# Substitutions in a nanobody against a TIGR02391 family protein

The target is a TIGR02391 family protein from Eubacteriales.

Target sequence: MREDYYDAVFEAAKGLAERVRQITGLSSDGGELFQKAFAKGDPYLFFNSMQTDSEKSEFTGVKELLEAIFHLARNPAAHTPKINWRVEETKALDILTLISFAHKYLDECHRMPNK

Starting nanobody, numbered sequentially along the chain: QVQLQESGGGLVQAGGSLRLSCAASGSSLRLAAMGWYRQAPGKEREFVAGINYPGDTNYADSVKGRFTISRDNAKNTVYLQMNSLKPEDTAVYYCAVSKRGFFYPGAPPRGIVDYWGQGTQVTVSS

Co-folded model of the target and the binder:
Amino acid sequence: MREDYYDAVFEAAKGLAERVRQITGLSSDGGELFQKAFAKGDPYLFFNSMQTDSEKSEFTGVKELLEAIFHLARNPAAHTPKINWRVEETKALDILTLISFAHKYLDECHRMPNK
Amino acid sequence: QVQLQESGGGLVQAGGSLRLSCAASGSSLRLAAMGWYRQAPGKEREFVAGINYPGDTNYADSVKGRFTISRDNAKNTVYLQMNSLKPEDTAVYYCAVSKRGFFYPGAPPRGIVDYWGQGTQVTVSS
């Protein structure tokens, strides 16, 4: 059912944010949360040394992945009742797979010392 | 509303095996995370194993390699195959469902789990 898939995507994205809050101790939400958790020069978490360009790019990429997932899951059409956002089963499952992938990075994350 | 029913617990000798089942009713859980926690007397409830959409599994370090979680979406049921059981595995095992989350090693029971089963006792004698 369409609404079941939308609800599943929405809940899973919120769970992803909740995990970032648990790792970091931050209380913010959405984009503010990810920007703060992955702040250049002053992050609240890490999963690599951020010493090489490749490691820095990967760190930024995970932040951007989280931000993108959150935007997709918030369904901009939800505030326009004339056209409901329709999350087809295939699209919803792909977004849930992206969320699962993001969790694999978080499995490697640790809270930054002194944060 | 989701209702969870565990079965398969019991008494077993060290080195033995048990298979736990948790049947869910009330709605489809195909996209939800399902898993197992356990609680020994005097200890806090701890994560044991989880299976997330699309089928990824996670285990506590203490059970990795010995326990296998699986699910049957058609039956809305999750299983925990427990091999090479040790006395330290003695606990009440609880089925857990999260609509919001993914179960991961060390996942706290509070704030992630939306529905709990009533628990099934597993006792491993030496």
């Amino acid at each position: 059912m369409r609404e079941d898939y939308y609800d599943a995507v929405f809940e899973a994205a919120k769970g992803l944010a909740e995990r970032v809050r648990q790792i970091t101790g931050l209380s913010s939400d959405g984009g503010e949360l990810f920007q703060k958790a992955f702040a250049k020069g002053d992050p609240y978490l890490f999963f690599n040394s951020m010493q090489t360009d490749s490691e820095k790019s990967e760190f930024t990429g995970v932040k951007e992945l989280l931000e993108a997932i959150f935007h997709l899951a918030r369904n901009p059409a939800a505030h326009t009742p004339k056209i409901n956002w329709r999350v087809e089963e295939t699209k919803a499952l792909d977004i849930l797979t992206l969320i699962s992938f993001a969790h694999k990075y978080l499995d490697e994350c640790h809270r930054m010392p002194n944060k | 509303q989701v209702q969870l029913q565990e079965s398969g617990g019991g008494l077993v000798q060290a080195g033995g095996s048990l298979r736990l089942s948790c049947a869910a009713s009330g709605s489809s859980l195909r996209l939800a995370a399902m898993g197992w926690y356990r609680q020994a007397p005097g200890k806090e409830r701890e994560f044991v194993a989880g299976i997330n959409y699309p089928g990824d599994t996670n285990y506590a370090d203490s059970v990795k390699g010995r326990f296998t979680i699986s699910r049957d979406n058609a039956k809305n049921t999750v299983y925990l195959q427990m091999n090479s059981l040790k006395p330290e595995d003695t606990a009440v095992y609880y089925c857990a469902v999260s609509k919001r989350g993914f179960f991961y090693p060390g996942a706290p029971p509070r704030g992630i789990v939306d529905y709990w089963g009533q628990g099934t006792q597993v006792t491993v004698s030496s």

All structures and binding outcomes here are computed predictions, not measurements.

## K99R and G101I

With K99R and G101I in CDR3, the binder is predicted to fall far short of the starting design, which remains the current lead. Lys99 originally grazes target Glu11 and Ala12, and Gly101 lies near target Gly15. The variant cannot be placed reliably. Isoleucine may crowd a spot that suits glycine, but either substitution could be responsible.

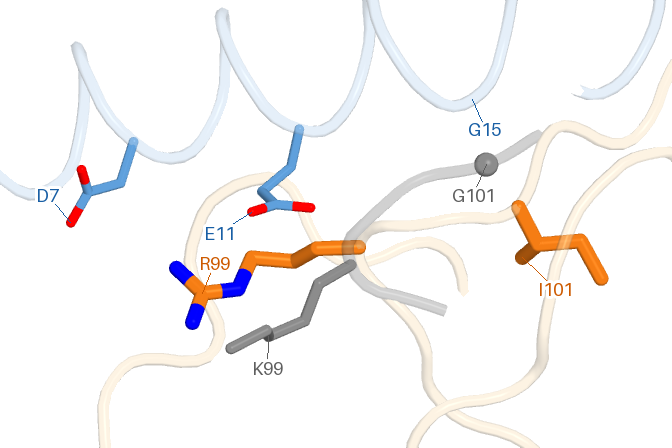
K99R and G101I laid onto the earlier pose near target Glu11 and Gly15, with old side chains gray, new ones orange and target residues blue. Throughout, dashed lines are the polar contacts of just the one model drawn; the text counts only contacts that most of the models share.

## Y53R

The Y53R variant is predicted to bind less avidly than the current lead. In CDR2, Tyr53 rests against target Leu93 and Leu96, whereas arginine yields no dependable pose. A charged group probably suits this nonpolar patch poorly.

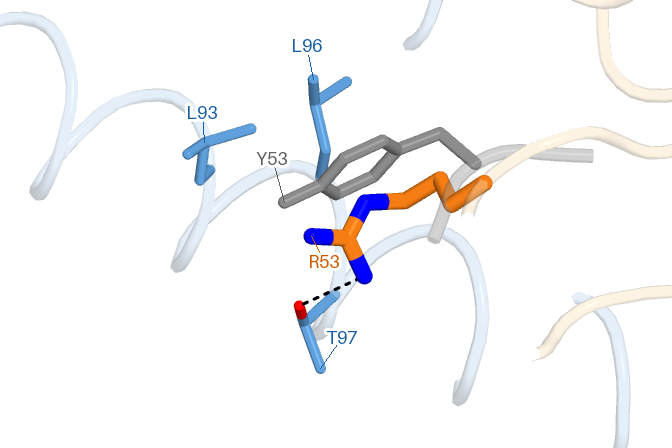
Y53R beside target Leu93, Leu96 and Thr97.

## L31I, D56S and Y104I

The L31I, D56S, Y104I mutant looks like a large step backward in predicted binding. In the lead, CDR1's Leu31 meets target Tyr5, Ala8 and Leu96, and CDR2's Asp56 hydrogen-bonds to target Ser100. CDR3's Tyr104 lies against target Arg19 and hydrogen-bonds to target Gln22. Altering them together leaves the pose uncertain and their separate effects unknown.

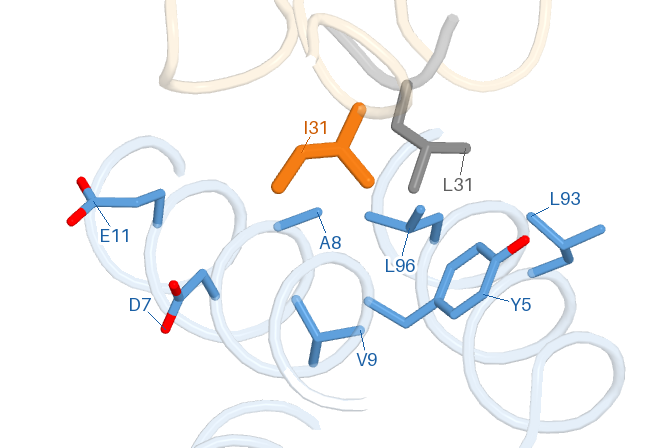
L31I overlaid on the earlier pose near target Tyr5, Ala8 and Leu96.

## G101L and F102L

With G101L and F102L, modelled binding comes out much weaker than for the current lead. In CDR3, Gly101 skims target Gly15, while Phe102 nestles against target Ile99, Ser100 and His103. No convincing complex emerges for the variant. Added bulk at 101, loss of the ring at 102, or both could explain this.

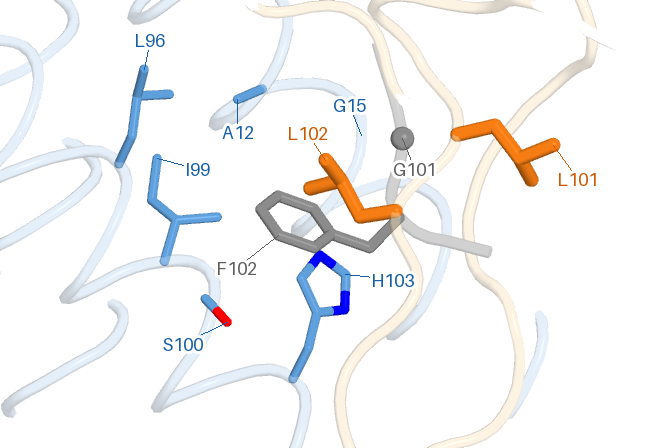
G101L and F102L overlaid on the earlier pose near target Gly15, Ile99, Ser100 and His103.

## Y53L, P54F and P108N

With Y53L, P54F and P108N in place, the binder is predicted to far outperform the current lead, and it takes over that role. In CDR2, Pro54 only brushes target Thr97 and Ser100, but Phe54 presses against both and against target Leu96. Leu53 gives up tyrosine's packing and just reaches that leucine. In CDR3, Asn108 turns proline's faint contact with target Gln22 into a backbone hydrogen bond.

Elsewhere, binder Lys99, Arg100 and Tyr104 gain packing on target Glu11, Gly15 and His103, respectively. Binder Asp56 and Tyr104 lose their hydrogen bonds, and Leu31 leaves target Leu96. Covering the helix with phenylalanine is a plausible source of the gain, though the substitutions are not separated.

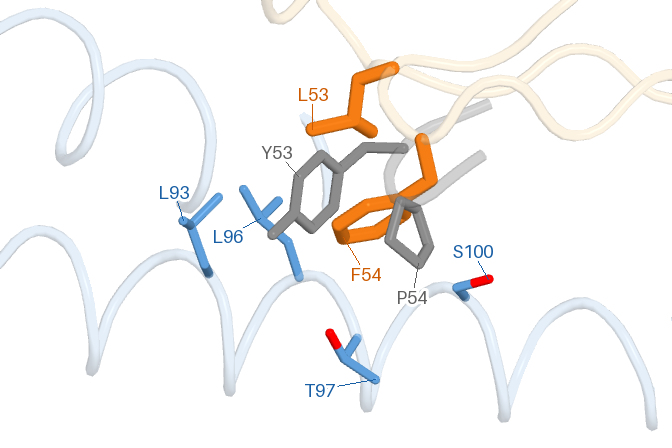
Y53L and P54F beside target Leu93, Leu96, Thr97 and Ser100.

## F54D

The F54D variant is expected to bind far less avidly than the current lead. Aspartate replaces the ring covering target Leu96, Thr97 and Ser100, and no trustworthy pose remains. This isolated change suggests that the site favors a large nonpolar group over a small charged one, which is costly to bury.

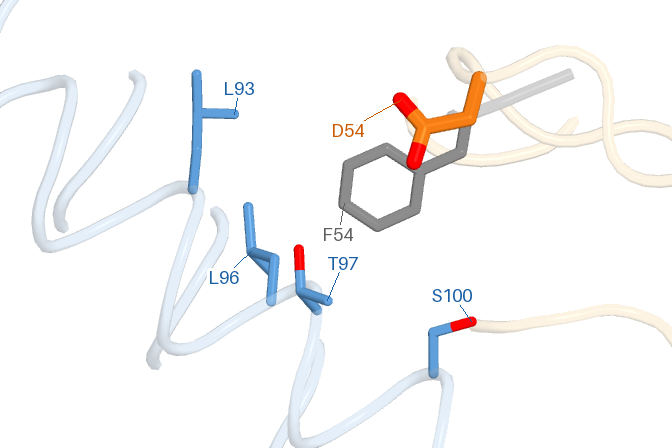
F54D overlaid on the earlier pose near target Leu96, Thr97 and Ser100.

## L31F and D56E

The L31F, D56E mutant looks like an improvement in the prediction and becomes the current lead. Leu31 contacts target Asp4, Tyr5 and Ala8, and Phe31 trades the aspartate for target Leu96, a better chemical match. Asp56 scarcely reaches target Ser100, while the longer Glu56 hydrogen-bonds to it and forms a salt bridge with target Lys104.

Binder Arg30 also regains a salt bridge with target Glu89, and binder Arg100 and Phe102 pick up target Lys14 and Ala12, respectively. Either substitution may be driving the gain.

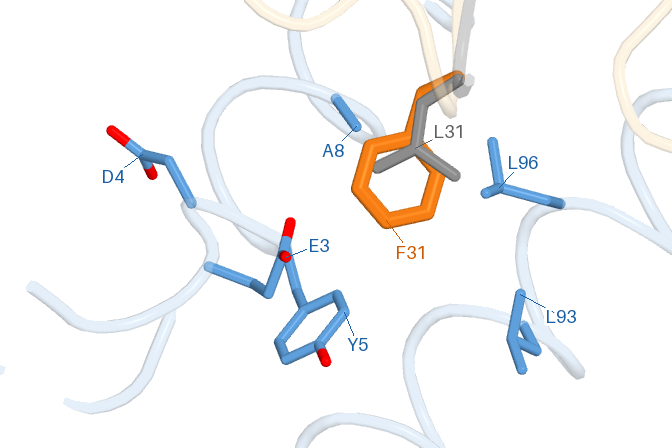
L31F among target Asp4, Tyr5, Ala8 and Leu96.

## Y104W

With Y104W, computed binding comes out stronger than for the current lead, so tryptophan is carried forward. Like tyrosine, it lies against target Arg19 and His103, although the hydrogen bond that Tyr104 makes to target Gln22 in the preceding lead disappears. The broader ring probably covers those flat side chains better. Meanwhile, binder Leu53 settles onto target Leu96, and binder Phe102 leaves target Ala12.

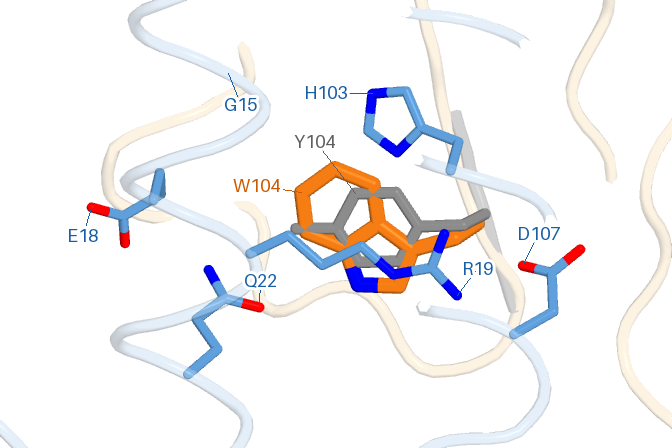
Y104W beside target Arg19, Gln22 and His103.

## R30L and R100Q

With R30L and R100Q in place, the binder is predicted to match the current lead, which is retained. In CDR1, Leu30 loses arginine's salt bridge to target Glu89 and finds no lasting partner. In CDR3, Gln100 keeps the packing on target Glu11 and Gly15. It drops both the salt bridge to Glu11 and the contact with like-charged target Lys14, so lost attraction and relieved repulsion may offset each other.

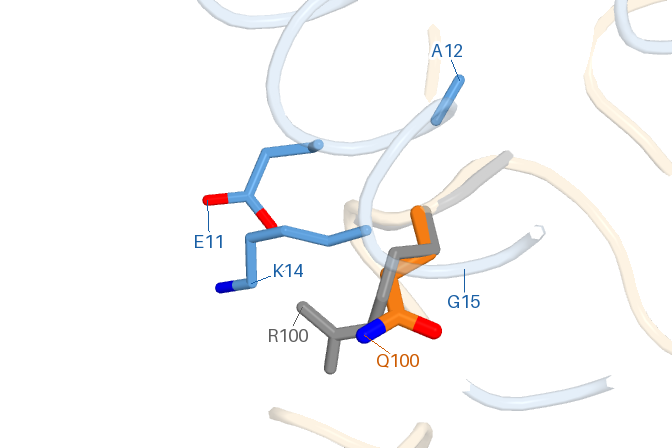
R100Q near target Glu11, Lys14 and Gly15.

## R100K

The R100K variant is predicted to bind about as well as the current lead, so arginine stays. Lysine preserves the packing on target Glu11 and Gly15 and the salt bridge to Glu11, while losing contact with target Lys14. Long, flexible polar side chains seem largely interchangeable here.

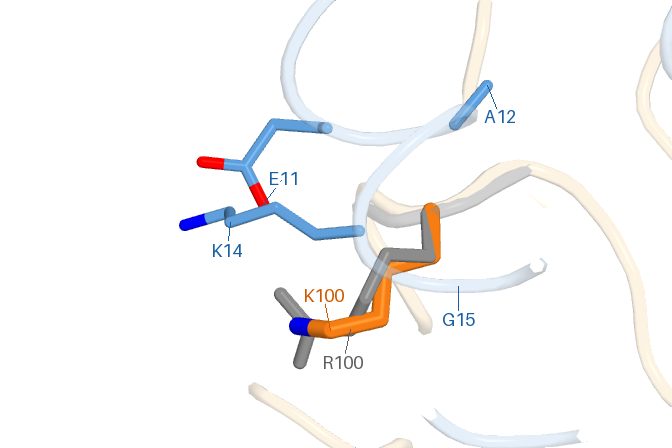
R100K near target Glu11, Lys14 and Gly15.

## E56S and F102L

The E56S, F102L mutant looks like a major setback for predicted binding. Ser56 loses glutamate's links to target Ser100 and Lys104. Leu102 keeps target His103 but no longer reaches target Ile99 or Ser100. Binder Leu53 and Trp104 also slip off target Leu96 and His103, respectively. The smaller side chains appear to loosen the grip along this helix, in unknown shares.

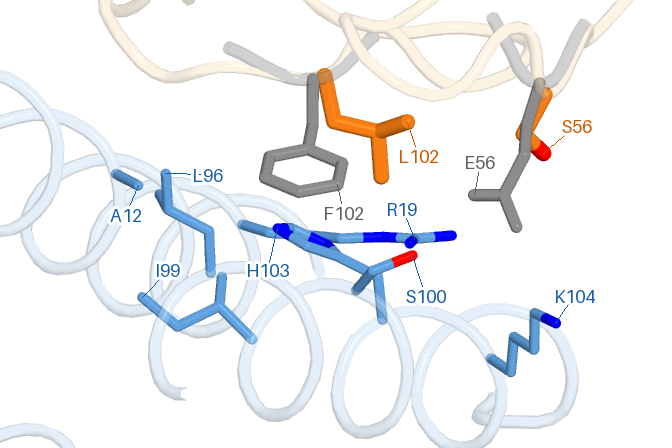
E56S and F102L near target Ile99, Ser100, His103 and Lys104.

## R100K, F102R and A107T

With R100K, F102R and A107T, modelled binding comes out weaker than for the current lead. Arg102 retains target His103 and forms a salt bridge with target Asp107, but abandons target Ile99 and Ser100 and approaches the positive target Arg19. Lys100 holds only target Gly15, and CDR3's Thr107 loses alanine's light touch on target Gln22.

Since R100K alone is predicted to be neutral, lost aromatic packing at 102 is a reasonable suspect, although A107T or the combination may contribute.

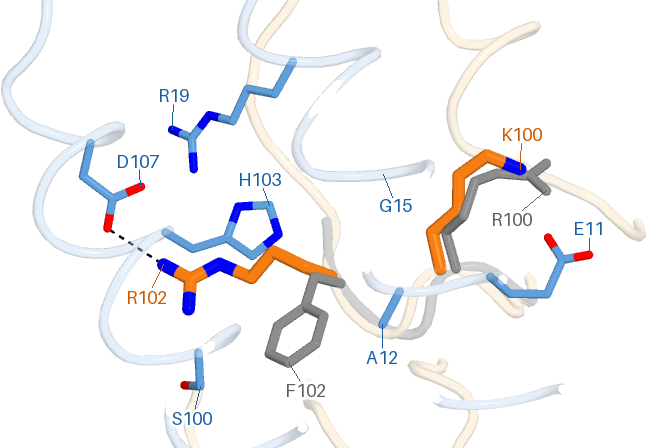
R100K and F102R near target Glu11, Gly15, Arg19, His103 and Asp107.

## R100K, W104M and R110N

With R100K, W104M and R110N in place, the binder is predicted to underperform the current lead by a wide margin. Met104 keeps target Arg19 but loses target His103, and Lys100 again retains only target Gly15. In CDR3, Asn110 lacks the backbone hydrogen bond that Arg110 makes with target Gln22. Binder Phe102 shifts from target Ile99 and Ser100 toward Gly15 and Arg19, suggesting that the loop sits differently.

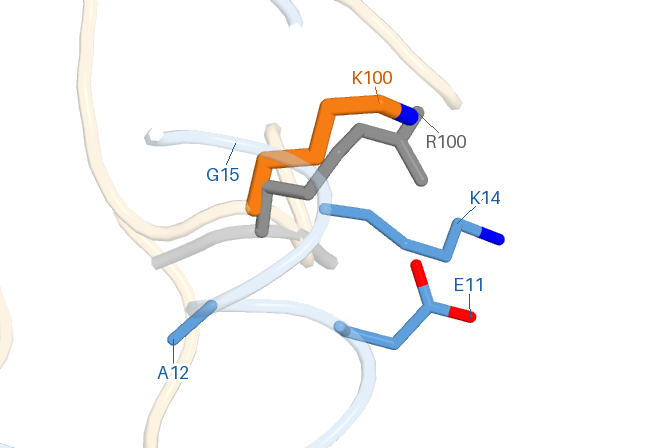
R100K beside target Glu11, Ala12, Lys14 and Gly15.

## K99D and W104T

The K99D, W104T variant is expected to bind much less avidly than the current lead. Lys99 had rested on target Glu11, and Trp104 on target Arg19 and His103. The new complex is too uncertain to interpret. Aspartate could repel the glutamate, and threonine offers far less surface than tryptophan.

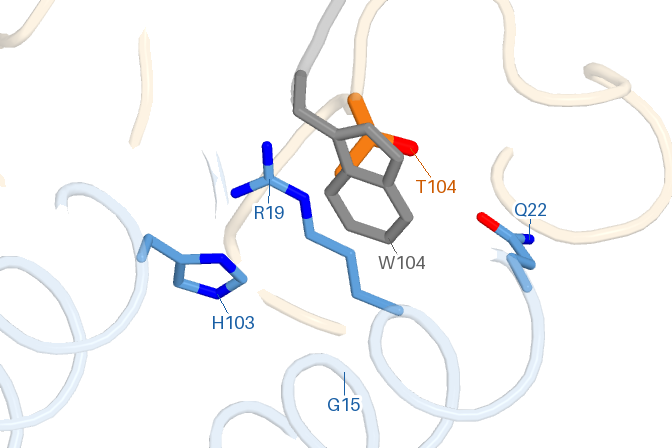
W104T overlaid on the earlier pose near target Arg19, Gln22 and His103.

## R100W

The R100W mutant looks like a step backward in the prediction. Tryptophan keeps arginine's packing on target Glu11, Lys14 and Gly15, adds target Glu18, and swaps the Glu11 salt bridge for a hydrogen bond. However, binder Lys99 loses target Glu11 and binder Ile112 loses target Glu18. Because uncharged glutamine was tolerated alongside R30L, displacement of neighbors by the rigid ring is a likelier cause than lost charge.

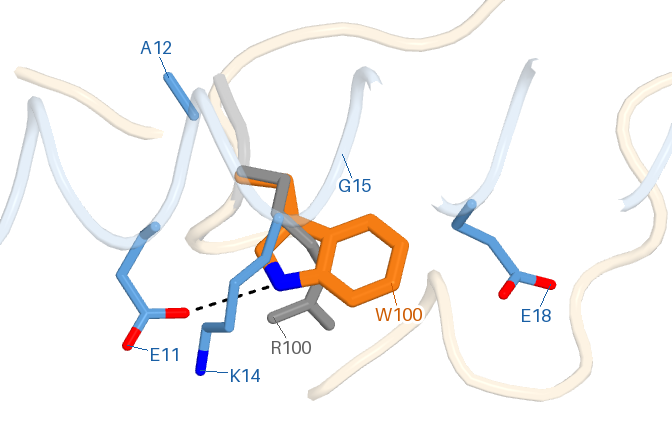
R100W against target Glu11, Lys14, Gly15 and Glu18.

## E56D and W104S

With E56D and W104S, computed binding comes out weaker than for the current lead. The shorter Asp56 still hydrogen-bonds to target Ser100 but misses target Lys104. Ser104 replaces tryptophan's packing with a hydrogen bond to target Arg19. Binder Asn52 gains a hydrogen bond to target Ser100, while binder Phe102 drifts off target Ile99. The new polar contacts apparently cannot repay the losses.

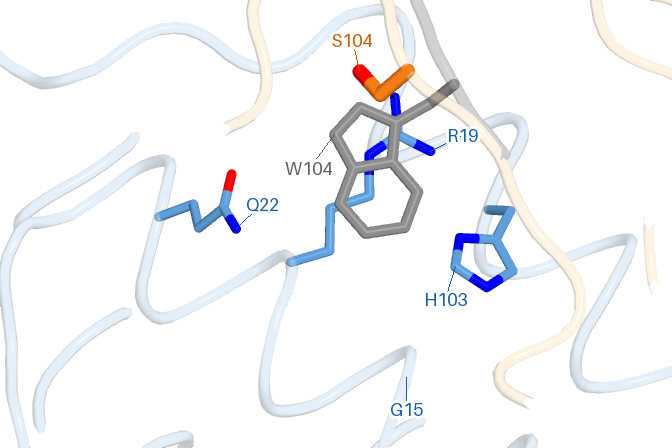
W104S near target Arg19, Gln22 and His103.

## R30F

With R30F in place, the binder is predicted to perform on a par with the current lead, which is kept. The salt bridge to target Glu89 disappears, and phenylalanine makes no persistent contact. Together with the R30L design, this suggests that the bridge contributes little.

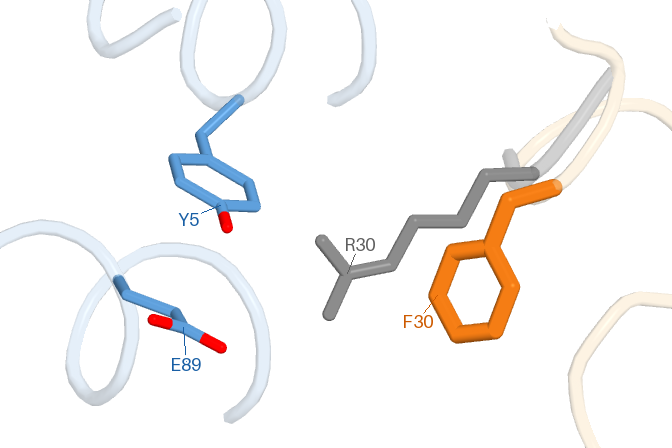
R30F near target Tyr5 and Glu89.

## W104E

The W104E variant is predicted to bind far less avidly than the current lead. Glutamate stays against target Arg19 and forms a salt bridge with it, and a hydrogen bond to target His103 replaces the packing there. Elsewhere, binder Glu56 loses its hydrogen bond to target Ser100, and binder Arg100 its salt bridge to target Glu11. Complementary charge seems a poor substitute for a broad ring.

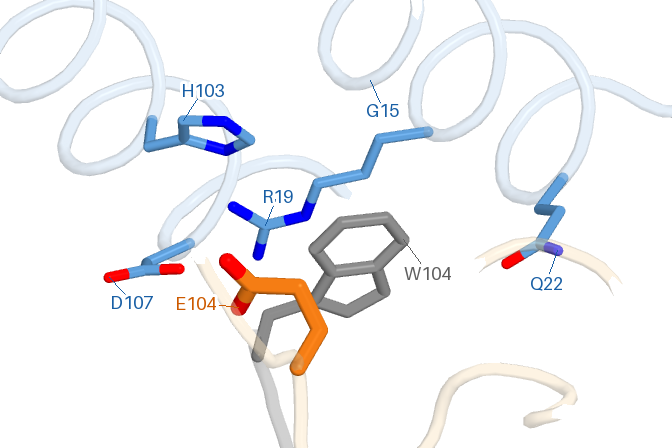
W104E beside target Arg19, His103 and Asp107.

## What this target wants from a binder

The best design overall carries L31F, Y53L, P54F, D56E, Y104W and P108N. It has a confidently modelled interface and is predicted to bind far better than the starting nanobody.

Final sequence: QVQLQESGGGLVQAGGSLRLSCAASGSSLRFAAMGWYRQAPGKEREFVAGINLFGETNYADSVKGRFTISRDNAKNTVYLQMNSLKPEDTAVYYCAVSKRGFFWPGANPRGIVDYWGQGTQVTVSS

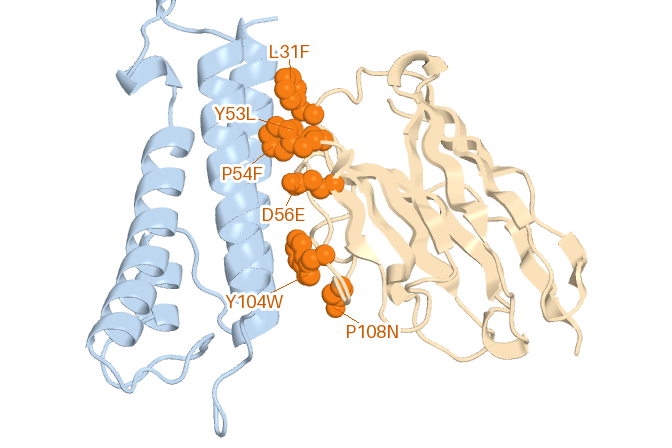
The whole final complex, with the target pale blue, the binder pale orange and side chains that differ from the start as orange spheres.

The predictions favor aromatic coverage of the target's helices. The clearest cases are binder Phe54 on target Leu96, Thr97 and Ser100, and binder Trp104 on target Arg19 and His103. Designs with several substitutions also support binder Phe31 against target Tyr5, Ala8 and Leu96, and binder Phe102 against target Ile99, Ser100 and His103.

Around these rings, the favored binder has a nonpolar residue at 53, a glutamate at 56 long enough to reach target Lys104, and a flexible polar side chain at 100. It retains Lys99 and Gly101 and forms backbone hydrogen bonds from 108 and 110 to target Gln22, although none of these four positions is tested alone. Position 30 is tolerant.

The predictions argue against arginine at 53, aspartate at 54, tryptophan at 100, and trading the rings at 102 or 104 for smaller or charged side chains, even when a new salt bridge forms.